Biochemist: How does a small protein grip a site that mixes greasy helical side chains with acidic groups and loops whose backbone needs hydrogen-bond partners? Our target is a lysozyme inhibitor LprI-like N-terminal domain-containing protein, possibly just one domain of it.

Its sequence is: MRRVKTMTRLLAIGGLATLMALPVSAEEEPIIKCEDAVTQSEMTLCAVQEHEAADKALNEQWPKTKKAVADWDAALDEDQRGGVDALMKAQRAWIQYRDAHCDVEGFSVRGGTLEPAIIELCLADLTRKRTAELEDLVNGFGN

The starting minibinder, 67 residues long, is: MKDFMSELSYVLKKFLKKYPGYKDIEFYREGGELRFFFPDVKDPKKIEEMIEEMKKIIEEYKEEVKK

In silico complex, binder last:
């Protein structure tokens, strides 16, 4: 599955000298230590990495929270249950809210170089906050 | 580890609320501090105003983090 993605920027130019002048472009996005980030491109990549890390943490927390809610449901009489269904519904609504809200936050800079950073920072922030909410459900702190 | 990313997020959100439509703001770090550049703004007085607003927001963030 690993592909050397050489962007063939100059297709079928018969001039041999022009082909020789093509720089080796960095077509894969670099992974950097974010404590070392200094440029806008590096800091924008860090926003992407923050969102990816937040998403990973959410996915790690989710089964713990779902199990905890399922255990609470199982301890209730059958006609008092519904916690797992409510949790599932809340999570689906939250995903739609997250994506739409971050689109709204990015809209004021739509089409500009700032847009990706704004969107990714928004996604990271909301995802971290959601993970904390899900963790609080497991820990018994309801806020 | 996320302090400067949290600062960047806070600053950009607050600034764009007051100055909507500045979609090509440049930002970078120098000496551990966030710096900003406004490539599409030609008026020196406007640049000065925007820099002062950025400074106020950064100070606000630093006060928020302290508690």
């Amino acid at each position: 599955m690993r592909r050397v993605k050489t962007m063939t920027r100059l297709l079928a130019i018969g001039g041999l000298a022009t082909l020789m002048a093509l720089p080796v472009s960095a077509e894969e996005e670099p992974i950097i230590k974010c404590e070392d980030a200094v440029t806008q491109s590096e800091m924008t990549l860090c926003a992407v990495q923050e969102h990816e890390a937040a998403d990973k943490a959410l996915n790690e927390q989710w089964p713990k929270t779902k199990k905890a809610v399922a255990d609470w449901d199982a301890a209730l009489d059958e006609d008092q249950r519904g916690g797992v269904d409510a949790l599932m519904k809340a999570q689906r609504a939250w995903i739609q809210y997250r994506d739409a809200h971050c689109d709204v936050e990015g809209f004021s800079v739509r089409g500009g170089t700032l847009e990706p950073a704004i969107i990714e920072l928004c996604l990271a922030d909301l995802t971290r906050k959601r993970t904390a909410e899900l963790e609080d459900l497991v820990n018994g702190f309801g806020n | 580890m996320k302090d400067f990313m949290s600062e960047l997020s806070y600053v950009l959100k607050k600034f764009l609320k007051k100055y909507p439509g500045y979609k090509d703001i440049e930002f970078y770090r120098e000496g551990g501090e966030l710096r900003f550049f406004f490539p599409d703004v030609k008026d020196p007085k406007k640049i000065e105003e925007m820099i002062e607003e950025m400074k106020k927001i950064i100070e606000e963030y630093k006060e928020e983090v302290k508690k």

Structural biologist: Every structure and binding outcome here is computed, not measured. The binder's first helix lies against the target's helices, while the following loop and strand hydrogen-bond to target backbone. Each design is made from the best so far, the reference.

Biochemist: Following F4→M/M5→F/F27→L/R29→F, how does the binder compare with the reference?

Structural biologist: It is predicted to bind worse. In the reference, binder F4, F27 and R29 all touch target M43, M5 rests on target C46, A47 and E50, and R29 hydrogen-bonds to the backbone of target E35 and A37. A phenylalanine side chain cannot make those bonds, but the variant has no reliable pose to show what matters most.

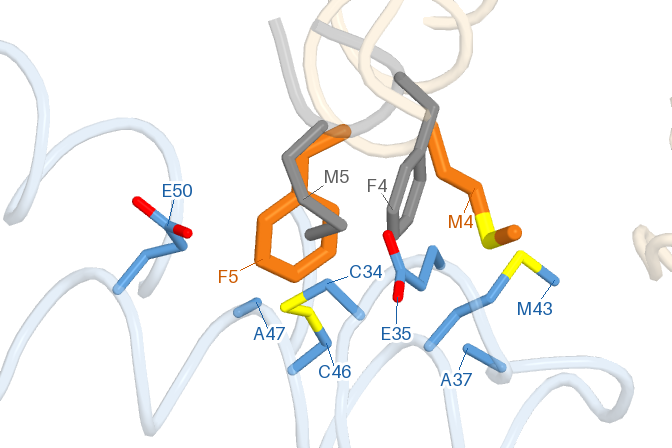
M5→F and F4→M near target C34, M43, C46 and E50, with old side chains gray, new ones orange and target residues blue. Dashes in these pictures mark polar contacts in a single prediction; the description keeps to bonds found in a majority of the models.

Biochemist: Should D24→E/E26→V be considered a downgrade?

Structural biologist: Yes, a predicted downgrade, with no dependable placement. Binder D24, in the loop, bonds to the backbone of target T113, while E26 on the first strand only grazes target Q40. Glutamate's extra carbon may spoil the loop's fit, though valine could also contribute.

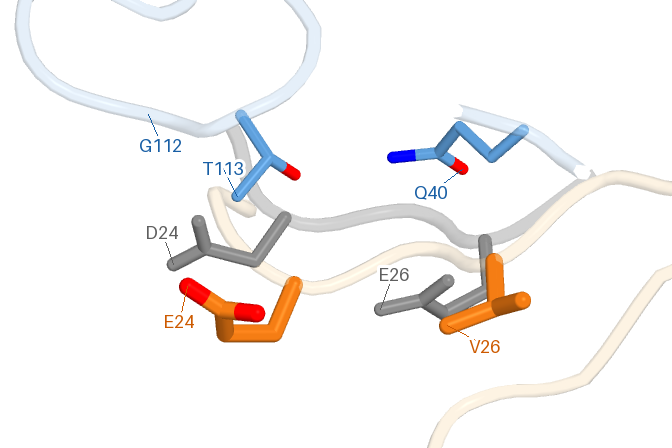
D24→E and E26→V beside target Q40, G112 and T113.

Biochemist: Is L8→G/Y22→E/K23→L/R29→K worth pursuing for binding?

Structural biologist: No, modelled binding is worse, and the pose uncertain. Glycine removes the helical side chain that meets target L121 and may loosen the helix. Lysine keeps binder R29's charge but lacks the branched guanidinium group suited to bridging the backbone of target E35 and A37.

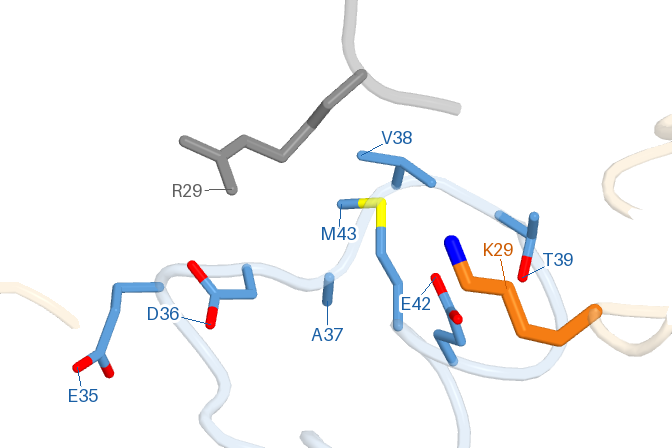
R29→K, laid onto the reference pose, near target E35, A37, V38 and M43.

Biochemist: Gain, loss or no change from L8→I/G21→L/K23→F/L34→I?

Structural biologist: A predicted loss. Binder K23 normally lies against target V109 and G112, its backbone bonded to that of T113 and L114. Replacing it and a flexible glycine with bulky hydrophobes might distort this loop, but there is no trustworthy pose to check.

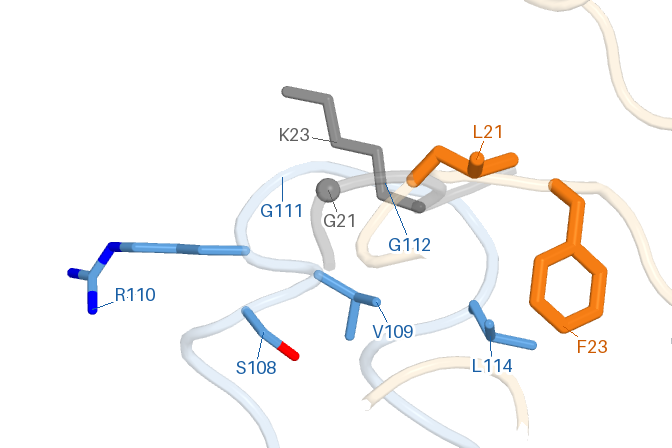
K23→F and G21→L, laid onto the reference pose, near target S108, V109 and G112.

Biochemist: How does L16→D/E26→H compare with the reference?

Structural biologist: It is expected to bind worse, and its position is unresolved. Binder L16, on the first helix, sits against target V109, L114 and I118. Burying aspartate's charge among those hydrocarbons is probably costly, although that mutation isn't tested alone.

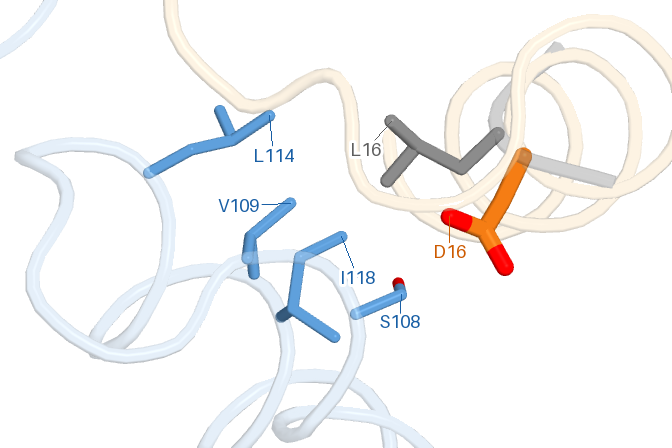
L16→D, laid onto the reference pose, beside target V109, L114 and I118.

Biochemist: Would you call M5→L/D24→N a downgrade?

Structural biologist: No, a large predicted upgrade, and it becomes the reference. Binder L5 keeps target C46 and E50 and trades A47 for L121, while N24 retains the bond to target T113's backbone. Binder F4 gains target C46 and F27 gains target A117, though binder L34 eases off target M43. Branched leucine may fit better, or a neutral amide may suit the loop; the two effects can't be separated.

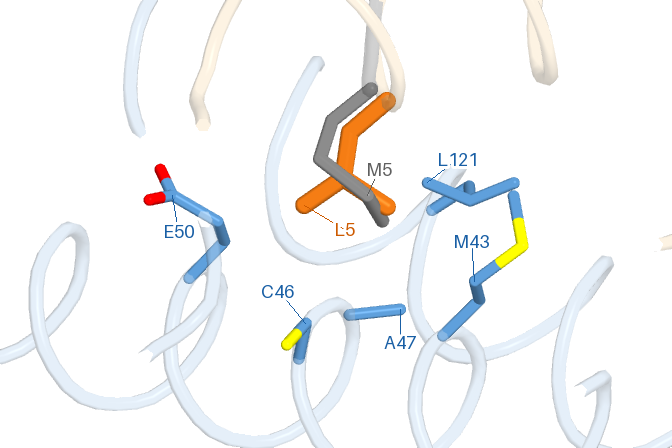
M5→L among target C46, A47, E50 and L121.

Biochemist: Is there reason to pursue F4→P/K23→R/N24→D/E26→N?

Structural biologist: No, computed binding is far worse. Proline, a poor helix residue, keeps target C34 but loses M43 and C46, and binder R29 lets go of the backbone of target E35 and A37. New hydrogen bonds from R23 to target R110's backbone and D24 to target T113 apparently cannot compensate, even with a salt bridge from binder D3 to target R128.

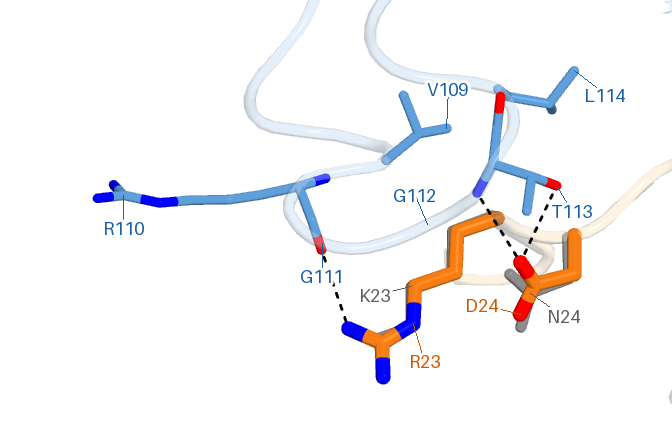
K23→R and N24→D beside target R110, G112 and T113.

Biochemist: G21→N/E26→R: gain, loss or no change?

Structural biologist: A large predicted loss. N21 makes no lasting contact, and R26 merely brushes target Q40 and T113. Binder L8 and S9 lose target L121 and L16 loses target L114, despite new contacts from binder L8, L12 and K23. The helix may be shifting, but the mutated residues' contacts don't explain why.

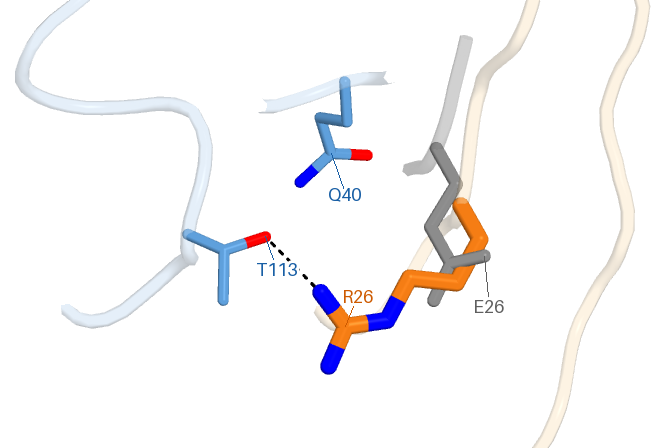
E26→R near target Q40 and T113.

Biochemist: Following M1→A/F4→L/L16→Y/F27→Y, how does the binder fare?

Structural biologist: Far worse in the prediction, without a credible pose. In the reference, binder F27 nestles among target Q40, M43, L114 and A117, where tyrosine's hydroxyl may lack room or a partner. Shrinking binder F4 and enlarging L16 could also disturb packing.

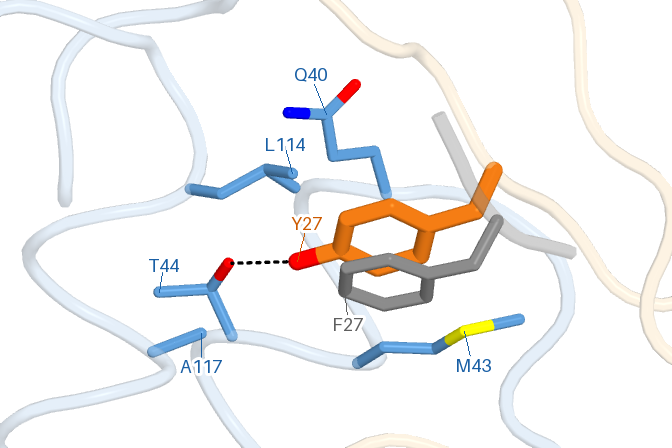
F27→Y with target Q40, M43, L114 and A117.

Biochemist: Is L12→K/L16→I/K23→R/E26→R a step down?

Structural biologist: Yes, a steep one as modelled, with no reliable placement. Binder L12 covers target L114 and I118, so lysine would bring charge onto an oily patch. That is a plausible cause, but the other mutations may share the blame.

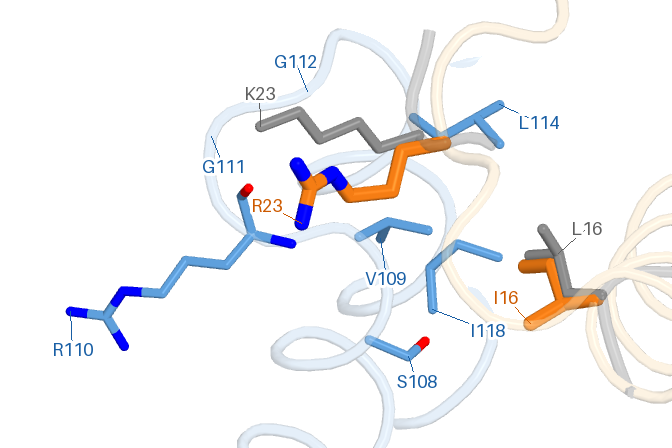
K23→R and L16→I, laid onto the reference pose, near target V109, G112, L114 and I118.

Biochemist: Is K23→R/N24→S/E26→Q/F27→D worth pursuing?

Structural biologist: No, it is expected to bind far worse, and its contacts can't be assigned. Aspartate replaces the ring covering target M43, L114 and A117 with a small charged group, probably sacrificing packing while resisting burial.

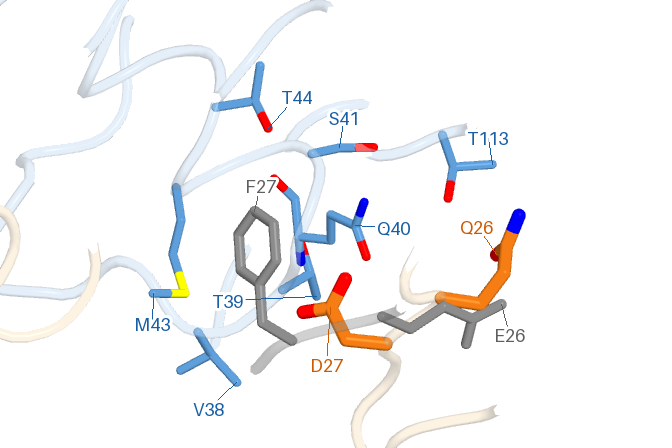
F27→D and E26→Q, laid onto the reference pose, near target Q40, M43 and T113.

Biochemist: Gain, loss or no change from K2→P/F4→W/G31→N/I47→V?

Structural biologist: A predicted gain, and all four carry forward. W4 keeps target C34, M43 and C46, adds A37 and hydrogen-bonds to C34's backbone; indole offers both a broader ring and an NH donor. P2 now touches target E50, while N31 and V47 make no steady contact. These additions seem to outweigh losing binder L8's contact with target L121, K13's salt bridge to target E105 and F27's backbone pairing with target Q40, though no mutation is isolated.

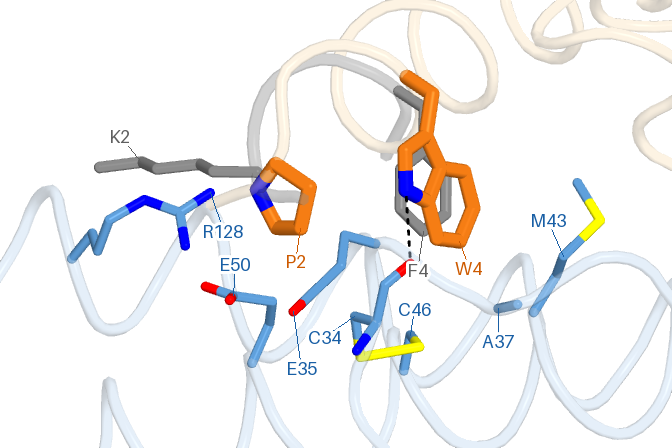
F4→W and K2→P near target C34, A37, M43, C46 and E50.

Biochemist: How does L5→Q/N24→L/Y28→D/L34→V compare with that reference?

Structural biologist: Predicted binding is far worse, with no settled pose. Glutamine puts a polar amide where binder L5 meets target C46, A47, E50 and L121. Leucine's side chain cannot reproduce N24's bond to target T113. Either mismatch could matter.

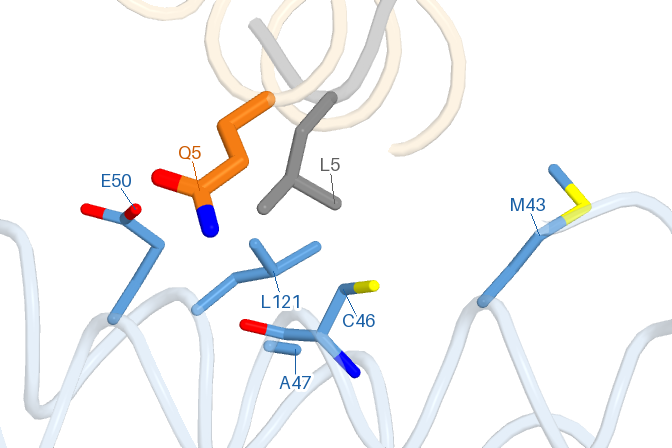
L5→Q, laid onto the reference pose, beside target C46, A47, E50 and L121.

Biochemist: Should R35→V/F37→E/I51→Q/E52→K count as a downgrade?

Structural biologist: No, a computed upgrade, making it the reference. These positions lie on the binder's second strand and second helix, with no persistent target contact before or after. An effect on the binder's own fold is possible, but the contacts offer no explanation.

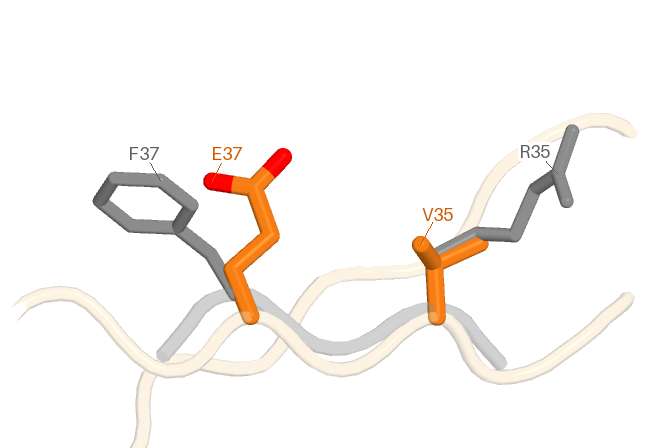
R35→V and F37→E, with no target residue close enough to draw.

Biochemist: Does M1→F/L8→F/E26→P/R29→L merit pursuing?

Structural biologist: No, modelled binding is far worse. F8 does reach target M43, L114, A117 and L121, but binder L5, L12 and L16 lose target A47, I118 and L114 respectively, as though the ring props the helix away. L29 keeps its backbone pairing with target V38 but forfeits the bonds to E35 and A37. F1 loses target R128, and proline may strain the strand.

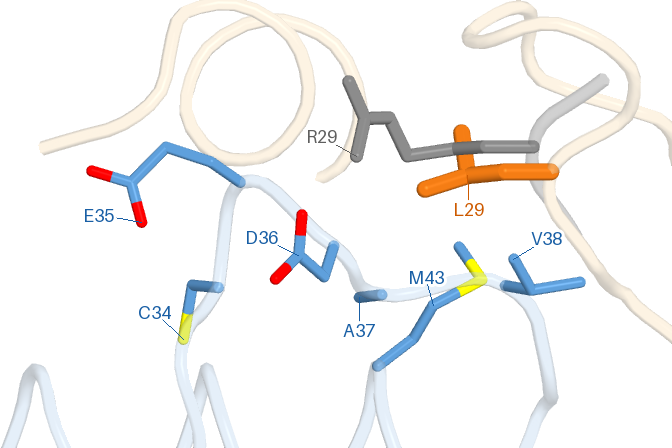
R29→L beside target E35, A37, V38 and M43.

Biochemist: Gain, loss or no change from L5→F/L12→A/N24→S/F27→V?

Structural biologist: A large predicted loss. F5 loses target C46 and A47, binder A12 leaves target L114 and scarcely reaches I118, S24 drops the bond to target T113, and V27 loses target A117. The smaller side chains seem to fall short, while phenylalanine may be too bulky at position 5.

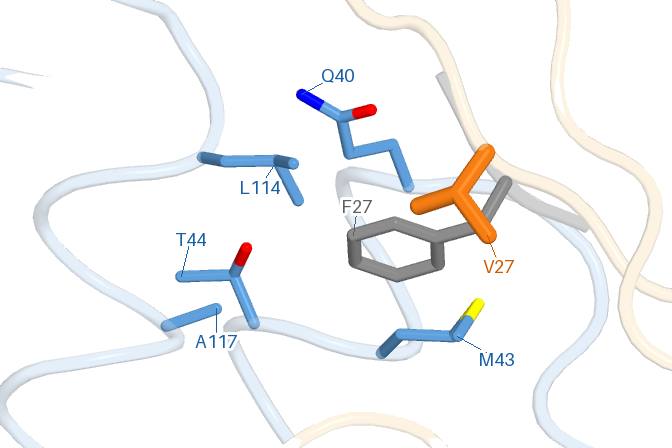
F27→V among target Q40, M43, L114 and A117.

Biochemist: Which design comes out best overall?

Structural biologist: The one combining M5→L/D24→N, K2→P/F4→W/G31→N/I47→V and R35→V/F37→E/I51→Q/E52→K. It is predicted to bind far better than the start, with a confidently modelled interface.

Its sequence is: MPDWLSELSYVLKKFLKKYPGYKNIEFYRENGELVFEFPDVKDPKKVEEMQKEMKKIIEEYKEEVKK

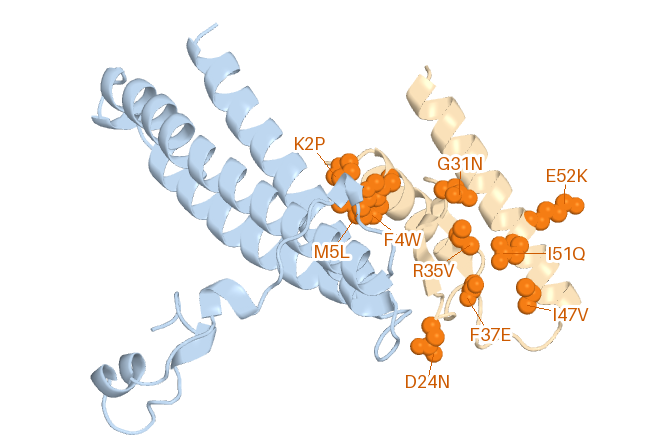
The final complex, with the target pale blue, the binder pale orange and side chains that differ from the start as orange spheres.

Biochemist: So what does this target want from a binder?

Structural biologist: The predictions favor fitted hydrophobic packing bordered by hydrogen bonds to target backbone. On the binder's helix, that means tryptophan at 4 against target C34 and M43, leucine at 5 against target C46 and L121, and leucines at 12 and 16 over target L114 and I118. In the loop and strand, they favor K23's backbone pairing, asparagine at 24 for target T113, phenylalanine at 27 between target M43 and L114, and arginine at 29 for the backbone of target E35 and A37.

Because the mutations come in groups, these preferences are inferences. The predictions disfavor designs that put charged, polar or smaller side chains at those hydrophobic positions, introduce phenylalanine at binder position 5 or 8, or give up R29's hydrogen bonds, even when new contacts appear elsewhere.